The target is a DUF4911 domain-containing protein from Desulfatibacillum, possibly one domain of a longer chain. The site is a mostly helical surface, and the binder is a nanobody, numbered sequentially along its chain. All structures and binding effects described here are computed, not measured.

Target sequence: MECNLHKYRVDPREIHFIRFIMEACDHVAVVSTIDVKSGLISLSVPPDREEEAEEIMNSLGRSMFLDKLEDREQTP

Starting nanobody: QVQLVESGGGLVQAGGSLRLSCAASGRAFSIPAMGWFRQAPGKEREFVAVVNASGDKTDYAHSVKGRFTISRDNAKNTVYLQMNSLKPEDTAVYYCAVLASSYGGSAYFYWGQGTQVTVSS

The two are predicted to dock like this:
């Protein structure tokens, strides 16, 4: 199964919380830290969980610094 | 559809203790996580502690580990923060945060209005 990657820039102090939340939601996304100092992370999301993961991140973004980075368009 | 009510804040001297409570009410199918954040004047809101649904997994900000304890009572849908050995730098508005889902719906974060904790030297 191919997962899609979504990059975010977040407050580095919130990475633990974001990871905890995704795991608590039946592992809706796997969070990888790309650069802890700048708060760069990626979410690996199964295709059938994309809407759920996006809604959680959007909800978090209303209350904390969380900037979704624009993905480059990819073709197989 | 979830309302959060924090309580337990106040003024305390350094070295003292406080216990914060946050009751979640309304219609929820599940509450996978409950936690606390804080915001001091002129600073950004920061993570303090979080606990999962069963209460068996927790995480803490490094600055409070060993002094603060998070717990939850699922019969009351209430999360607690026991704060011991308080320091002036713990002075902040403390916000309850919960992740809740409705039956058949998506999970959303809900935030309380905050309770003031002031630690004097």
């Amino acid at each position: 199964m191919e997962c899609n990657l979504h990059k975010y820039r977040v407050d580095p102090r919130e990475i633990h919380f974001i990871r905890f939340i995704m795991e608590a939601c039946d592992h809706v996304a796997v969070v990888s830290t790309i650069d802890v100092k700048s708060g760069l992370i990626s979410l690996s999301v199964p295709p059938d969980r994309e809407e759920e993961a996006e809604e959680i991140m959007n909800s978090l973004g209303r209350s904390m610094f969380l900037d979704k980075l624009e993905d480059r368009e990819q073709t197989p | 559809q979830v309302q959060l009510v924090e309580s337990g804040g106040g003024l305390v001297q350094a070295g003292g203790s406080l216990r914060l409570s946050c009751a979640a009410s309304g219609r929820a199918f599940s509450i996978p996580a409950m936690g606390w954040f804080r915001q001091a004047p002129g600073k950004e809101r920061e993570f303090v502690a979080v606990v999962n649904a069963s209460g068996d997994k927790t995480d803490y900000a490094h600055s409070v580990k060993g002094r603060f304890t998070i717990s939850r009572d699922n019969a009351k849908n209430t999360v607690y923060l026991q704060m011991n050995s308080l320091k002036p730098e713990d002075t902040a508005v403390y916000y309850c945060a919960v992740l809740a889902s409705s039956y058949g719906g998506s999970a959303y974060f809900y935030w309380g209005q905050g309770t003031q904790v002031t630690v004097s030297s």

The site includes hydrophobic target residues F17, F20, I21, I56 and L60, along with polar H16, E52, E55, S59 and S63. Every change below is made in the nanobody, on the best design so far, called the parent sequence.

Trial 1. What happens with D59->S in CDR2 and F109->L in CDR3?

Result: The pair is predicted to be neutral, and the parent sequence stays. The new serine keeps the contact with target F20 and adds a hydrogen bond to target H16. Leucine retains the backbone hydrogen bond to target S59 but gives up phenylalanine's packing against target F17, I21, S59 and L60. Gains and losses may cancel.

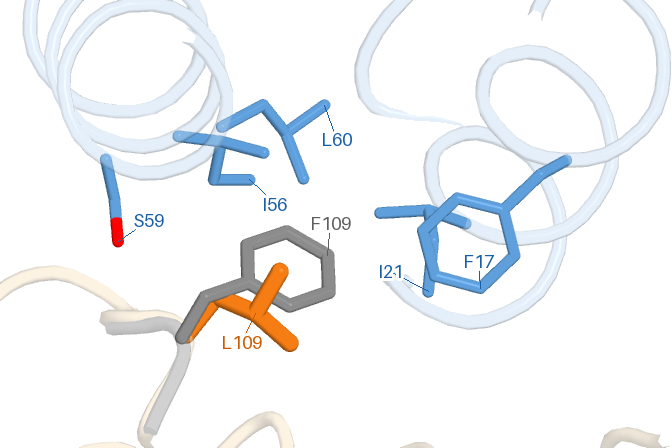
F109->L near target F17, I21 and L60, with the old side chain gray, the new one orange and target residues blue. Here and below, any dashes link polar atoms that lie close in one sampled model; a bond that most other predictions lack is treated as absent in the text.

Trial 2. How does F109->Y fare?

Result: It is predicted to impair binding. The complex cannot be modelled with confidence. Phenylalanine lies against a largely hydrophobic patch, where an added hydroxyl may lack room or a partner.

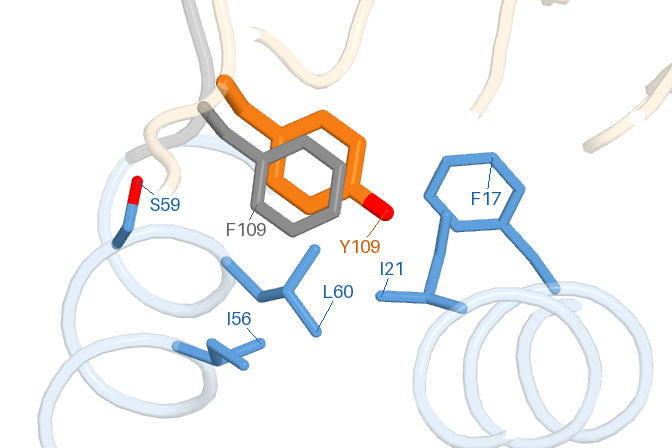
F109->Y with target F17, I21, I56, S59 and L60.

Trial 3. What do S101->R and S106->H do in CDR3?

Result: Predicted affinity rises, and both changes enter the parent sequence. S101 had no stable contact, whereas arginine reaches target C25 and forms a salt bridge with target E52, despite the like charge of target R49 nearby. Histidine preserves serine's hydrogen bond to target E55 and also packs against it. Both plausibly suit this acidic stretch, but their effects cannot be separated.

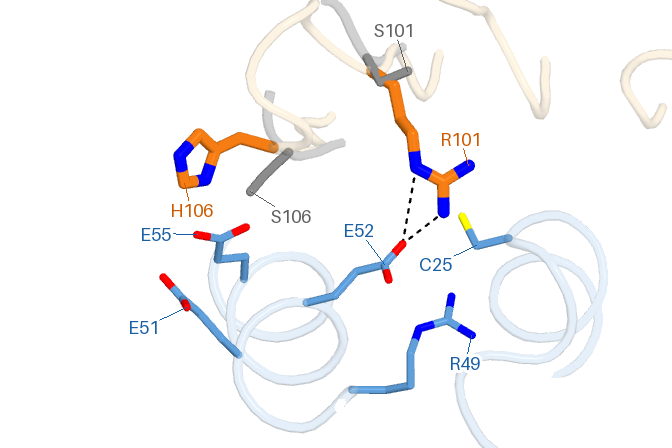
S101->R and S106->H with target C25, R49, E52 and E55.

Trial 4. What about A107->I, also in CDR3?

Result: Isoleucine comes out ahead in the prediction and is carried forward. Like alanine, it touches target I56, and its backbone now hydrogen-bonds to target E55. The larger hydrophobic side chain probably fits more snugly and steadies the loop.

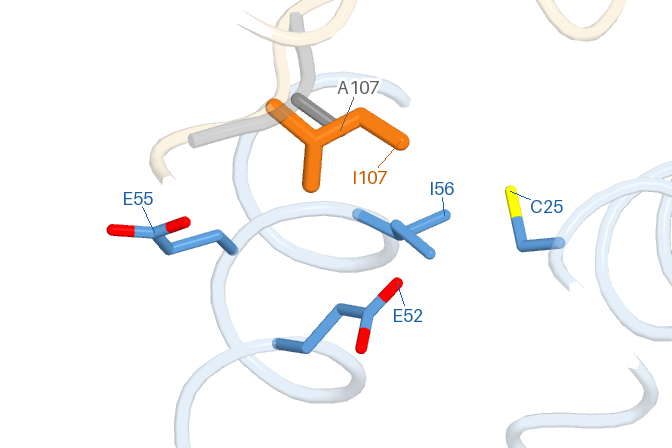
A107->I with target E52, E55 and I56.

Trial 5. What follows from D59->Q together with Y108->L in CDR3?

Result: The pair is predicted to be beneficial and joins the parent sequence. Glutamine rests on target H16 and F20, without the hydrogen bond to H16 that aspartate makes in this background. Position 108 only grazes the target before and after. These contacts do not explain the gain.

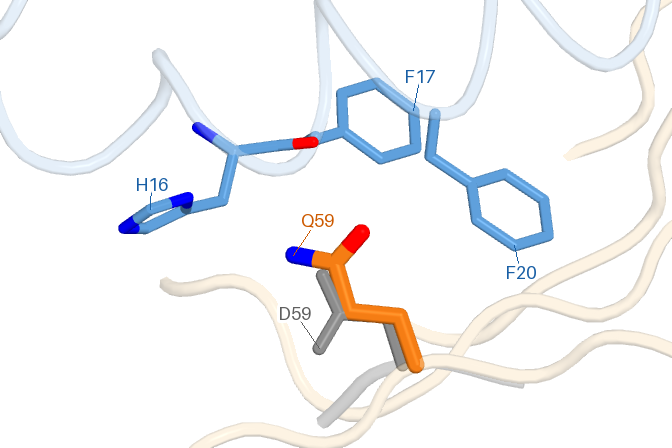
D59->Q with target H16, F17 and F20.

Trial 6. How do K57->I and T58->W perform in CDR2?

Result: This variant is inferior by the score. Isoleucine lies against target F20 as lysine did, and tryptophan, like threonine, hardly reaches it. The added hydrophobicity brings no new contact, though the reason for the loss is unclear.

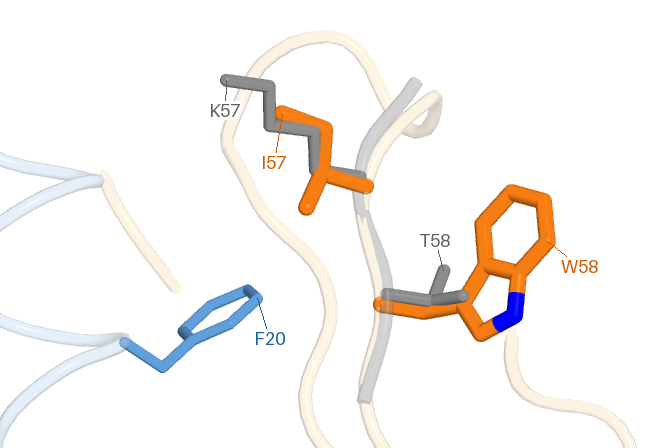
K57->I and T58->W with target F20.

Trial 7. What is the effect of L99->R in CDR3?

Result: Predicted affinity falls sharply. Leucine packs against target I21, while the arginine variant yields no reliable binding mode. A charge is probably costly to bury in this nonpolar spot.

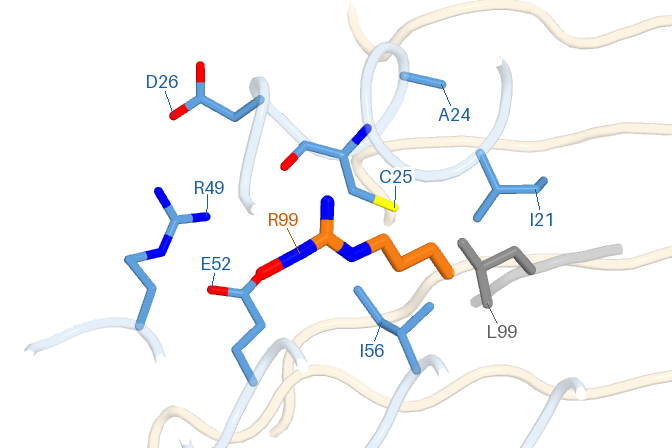
L99->R with target I21, A24, C25 and I56.

Trial 8. And P32->H in CDR1 with V50->T in CDR2?

Result: The combination is predicted to be strongly deleterious. No dependable pose emerges. In the parent sequence, proline touches target C25, and valine sits against target F17 and F20. Losing proline's rigidity or putting a hydroxyl beside those rings could each be responsible.

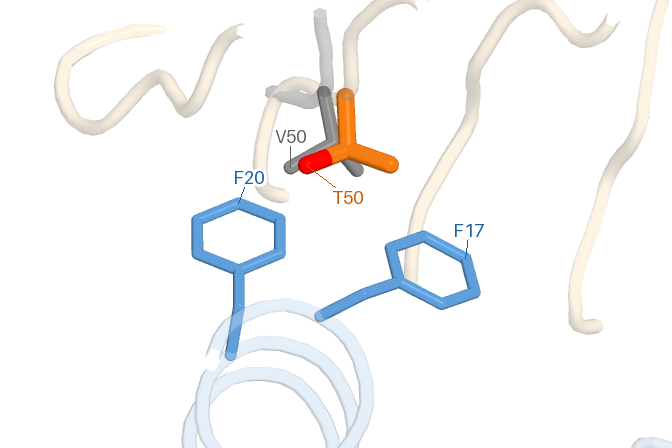
V50->T with target F17 and F20.

Trial 9. Where do Q59->N and I107->H leave the design?

Result: It comes out far behind in the prediction. The shorter asparagine keeps target F20 but loses H16. Histidine retains isoleucine's contacts and also presses against target E52, while the salt bridge from binder R101 to E52 disappears. Crowding of that bridge is one possible cause.

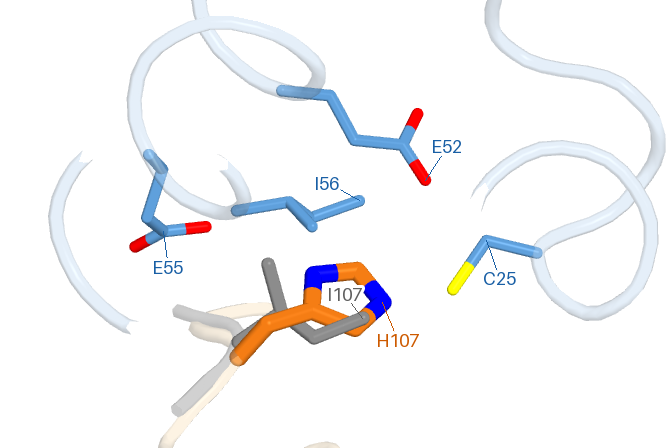
I107->H with target E52, E55 and I56.

Trial 10. What comes of F29->S in CDR1 with Q59->D?

Result: Predicted affinity is about level, so the parent sequence is unchanged. Neither residue at position 29 holds a steady contact. Aspartate stays against target F20 and trades packing on target H16 for a hydrogen bond. This hints that glutamine was not the main source of the gain in trial 5.

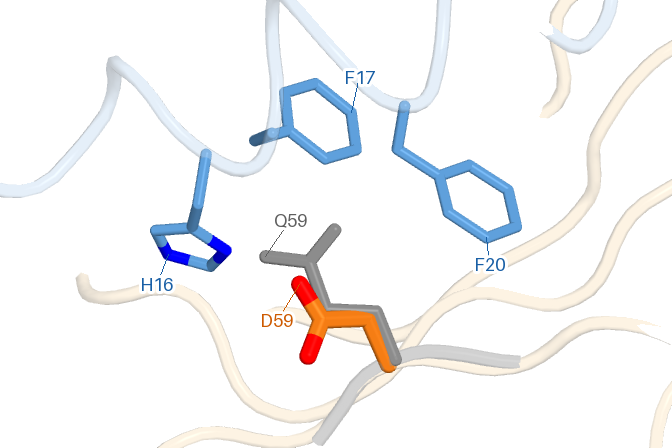
Q59->D with target H16, F17 and F20.

Trial 11. How does V50->Y compare?

Result: It is far inferior by the score. Tyrosine keeps valine's contacts with target F17 and F20 and extends to I21, but binder K57 loses its contact with F20. The ring may be too bulky, displacing a neighbor as it wedges in.

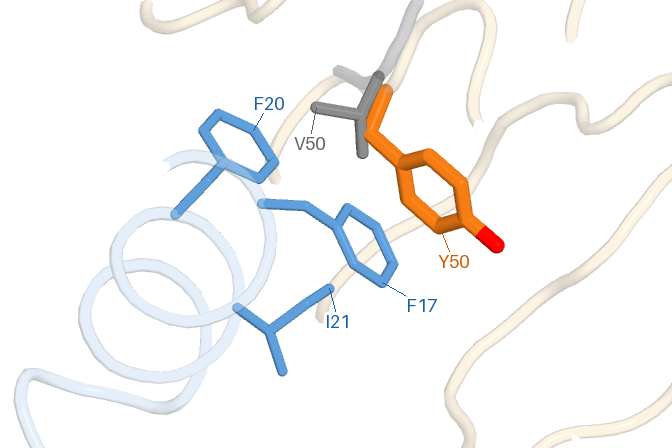
V50->Y with target F17, F20 and I21.

Trial 12. What about N52->K in CDR2 with I107->N?

Result: Together they are predicted to impair binding severely. Lysine keeps target F20, adds A24 and forms a salt bridge with E23. Asparagine at 107 still touches target I56 and hydrogen-bonds to E52, but the backbone bond to E55 is gone. Binder P32 also loses target C25. The new polar contacts apparently fail to compensate.

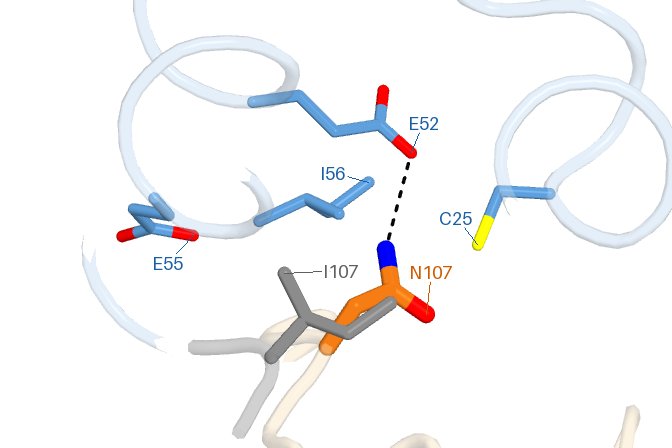
I107->N with target E52, E55 and I56.

Trial 13. What do V51->W and T58->G do in CDR2?

Result: Predicted affinity drops steeply. The variant cannot be placed confidently on the target. Both original residues only brush target F20, so the bulky tryptophan or flexible glycine may instead disturb the nanobody's own structure.

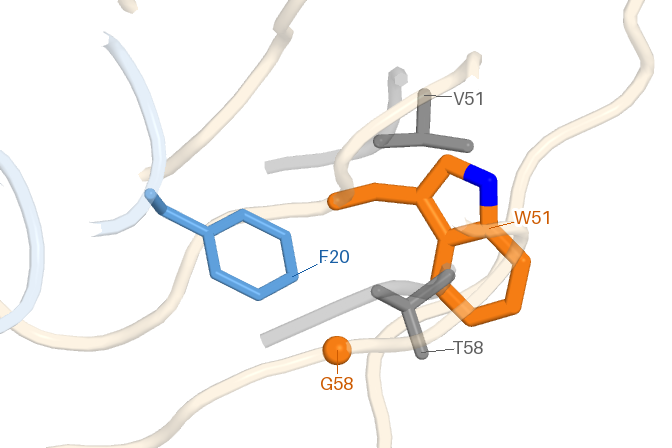
V51->W and T58->G with target F20.

Trial 14. How does Q59->D fare alongside F109->L?

Result: The pair comes out behind in the prediction. Aspartate again hydrogen-bonds to target H16. Leucine keeps target F17, L60 and the backbone bond to target S59, but loses I21. Since Q59->D was part of a neutral pair in trial 10, thinner packing at 109 is a plausible, unproven cause.

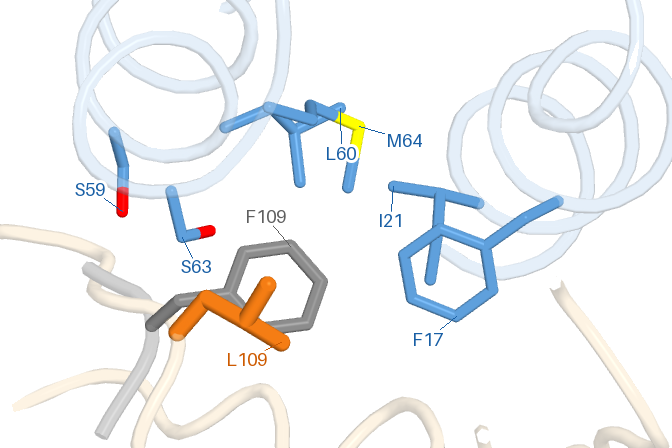
F109->L with target F17, I21, S59 and L60.

Trial 15. What happens with P32->D and I107->L?

Result: They are predicted to be highly deleterious. No trustworthy complex is obtained. Aspartate puts a charge where proline met target C25, and leucine alters the branching beside target I56. Either could upset the fit.

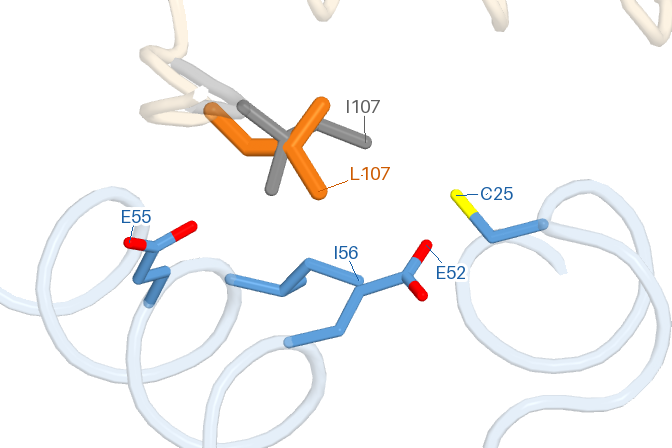
I107->L with target C25, E52, E55 and I56.

Trial 16. What does V50->L do?

Result: Leucine falls far behind in the prediction. It touches target F17 and F20 just as valine does, so the contacts offer no explanation. Taken with the tyrosine result, this suggests a space too tight for larger side chains.

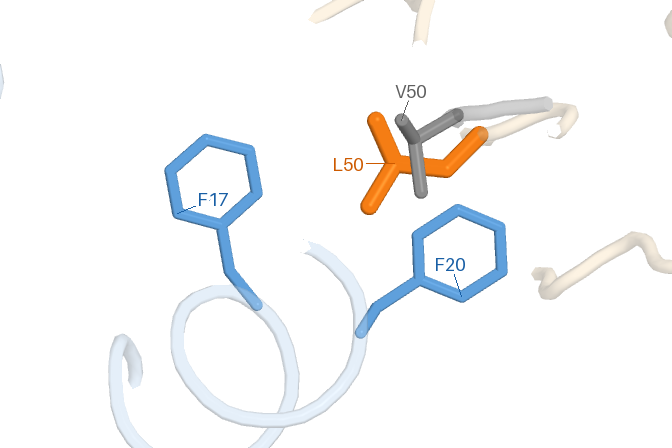
V50->L with target F17 and F20.

Trial 17. What is the effect of A33->V in CDR1 with F109->L?

Result: The pair is predicted to improve binding, and both changes are kept. Alanine barely reached target I21 and A24, while valine packs against F20 and I21. L109 retains only the backbone bond to target S59. Elsewhere, binder L99 loses target I21, and binder W111 gains a hydrogen bond to target S63. Valine may be filling a hydrophobic gap, but it is never tested alone.

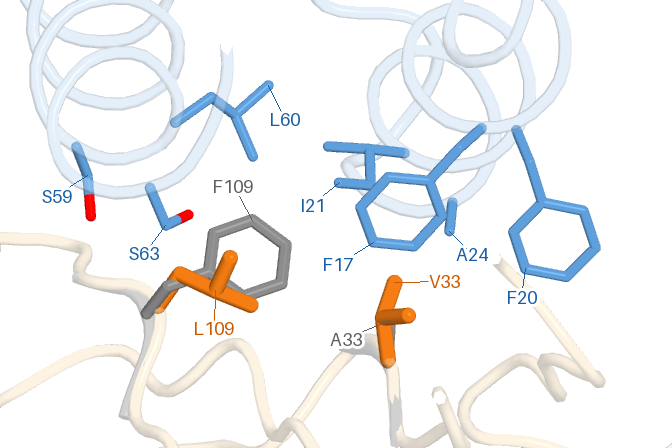
A33->V and F109->L with target F17, F20, I21 and S59.

This design is the best overall, far superior to the start by the score and with a confidently predicted interface. It carries A33->V, D59->Q, S101->R, S106->H, A107->I, Y108->L and F109->L.

Final nanobody: QVQLVESGGGLVQAGGSLRLSCAASGRAFSIPVMGWFRQAPGKEREFVAVVNASGDKTQYAHSVKGRFTISRDNAKNTVYLQMNSLKPEDTAVYYCAVLARSYGGHILLYWGQGTQVTVSS

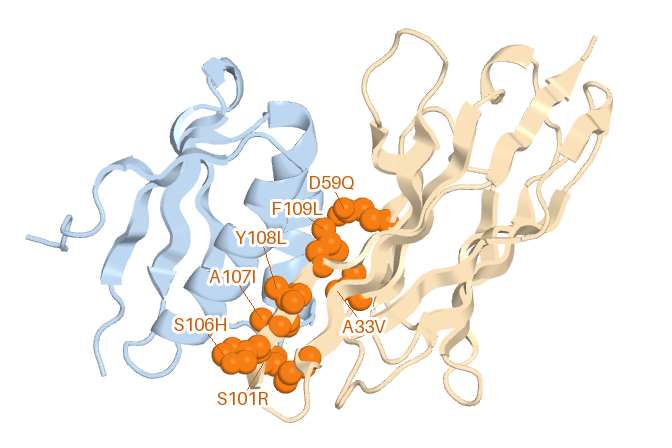
The final complex, with the target pale blue, the binder pale orange and side chains that differ from the start as orange spheres.

What does this target want? The predictions favor closely fitted hydrophobic cover for target F17, F20 and I21: compact valines at binder positions 33 and 50, with framework F37 and F47 against F17. Binder N52, K57 and Q59 also line target F20, and position 59 seems to accept several polar residues.

Along target E52, E55 and I56, they favor arginine at binder 101 for a salt bridge, histidine at 106 for hydrogen bonding and packing, and isoleucine at 107. The best design also keeps binder P32 against target C25, the salt bridge from binder E44 to target R13, and binder R45 and W111 at target S63. Binder 109 bonds to target S59 through its backbone and takes phenylalanine or, in some combinations, leucine.

The predictions disfavor larger side chains at binder 50, arginine at 99 and tyrosine at 109. Replacing binder P32 or I107 also looks risky, although those changes come only in pairs. Throughout, fit appears to matter more than adding contacts.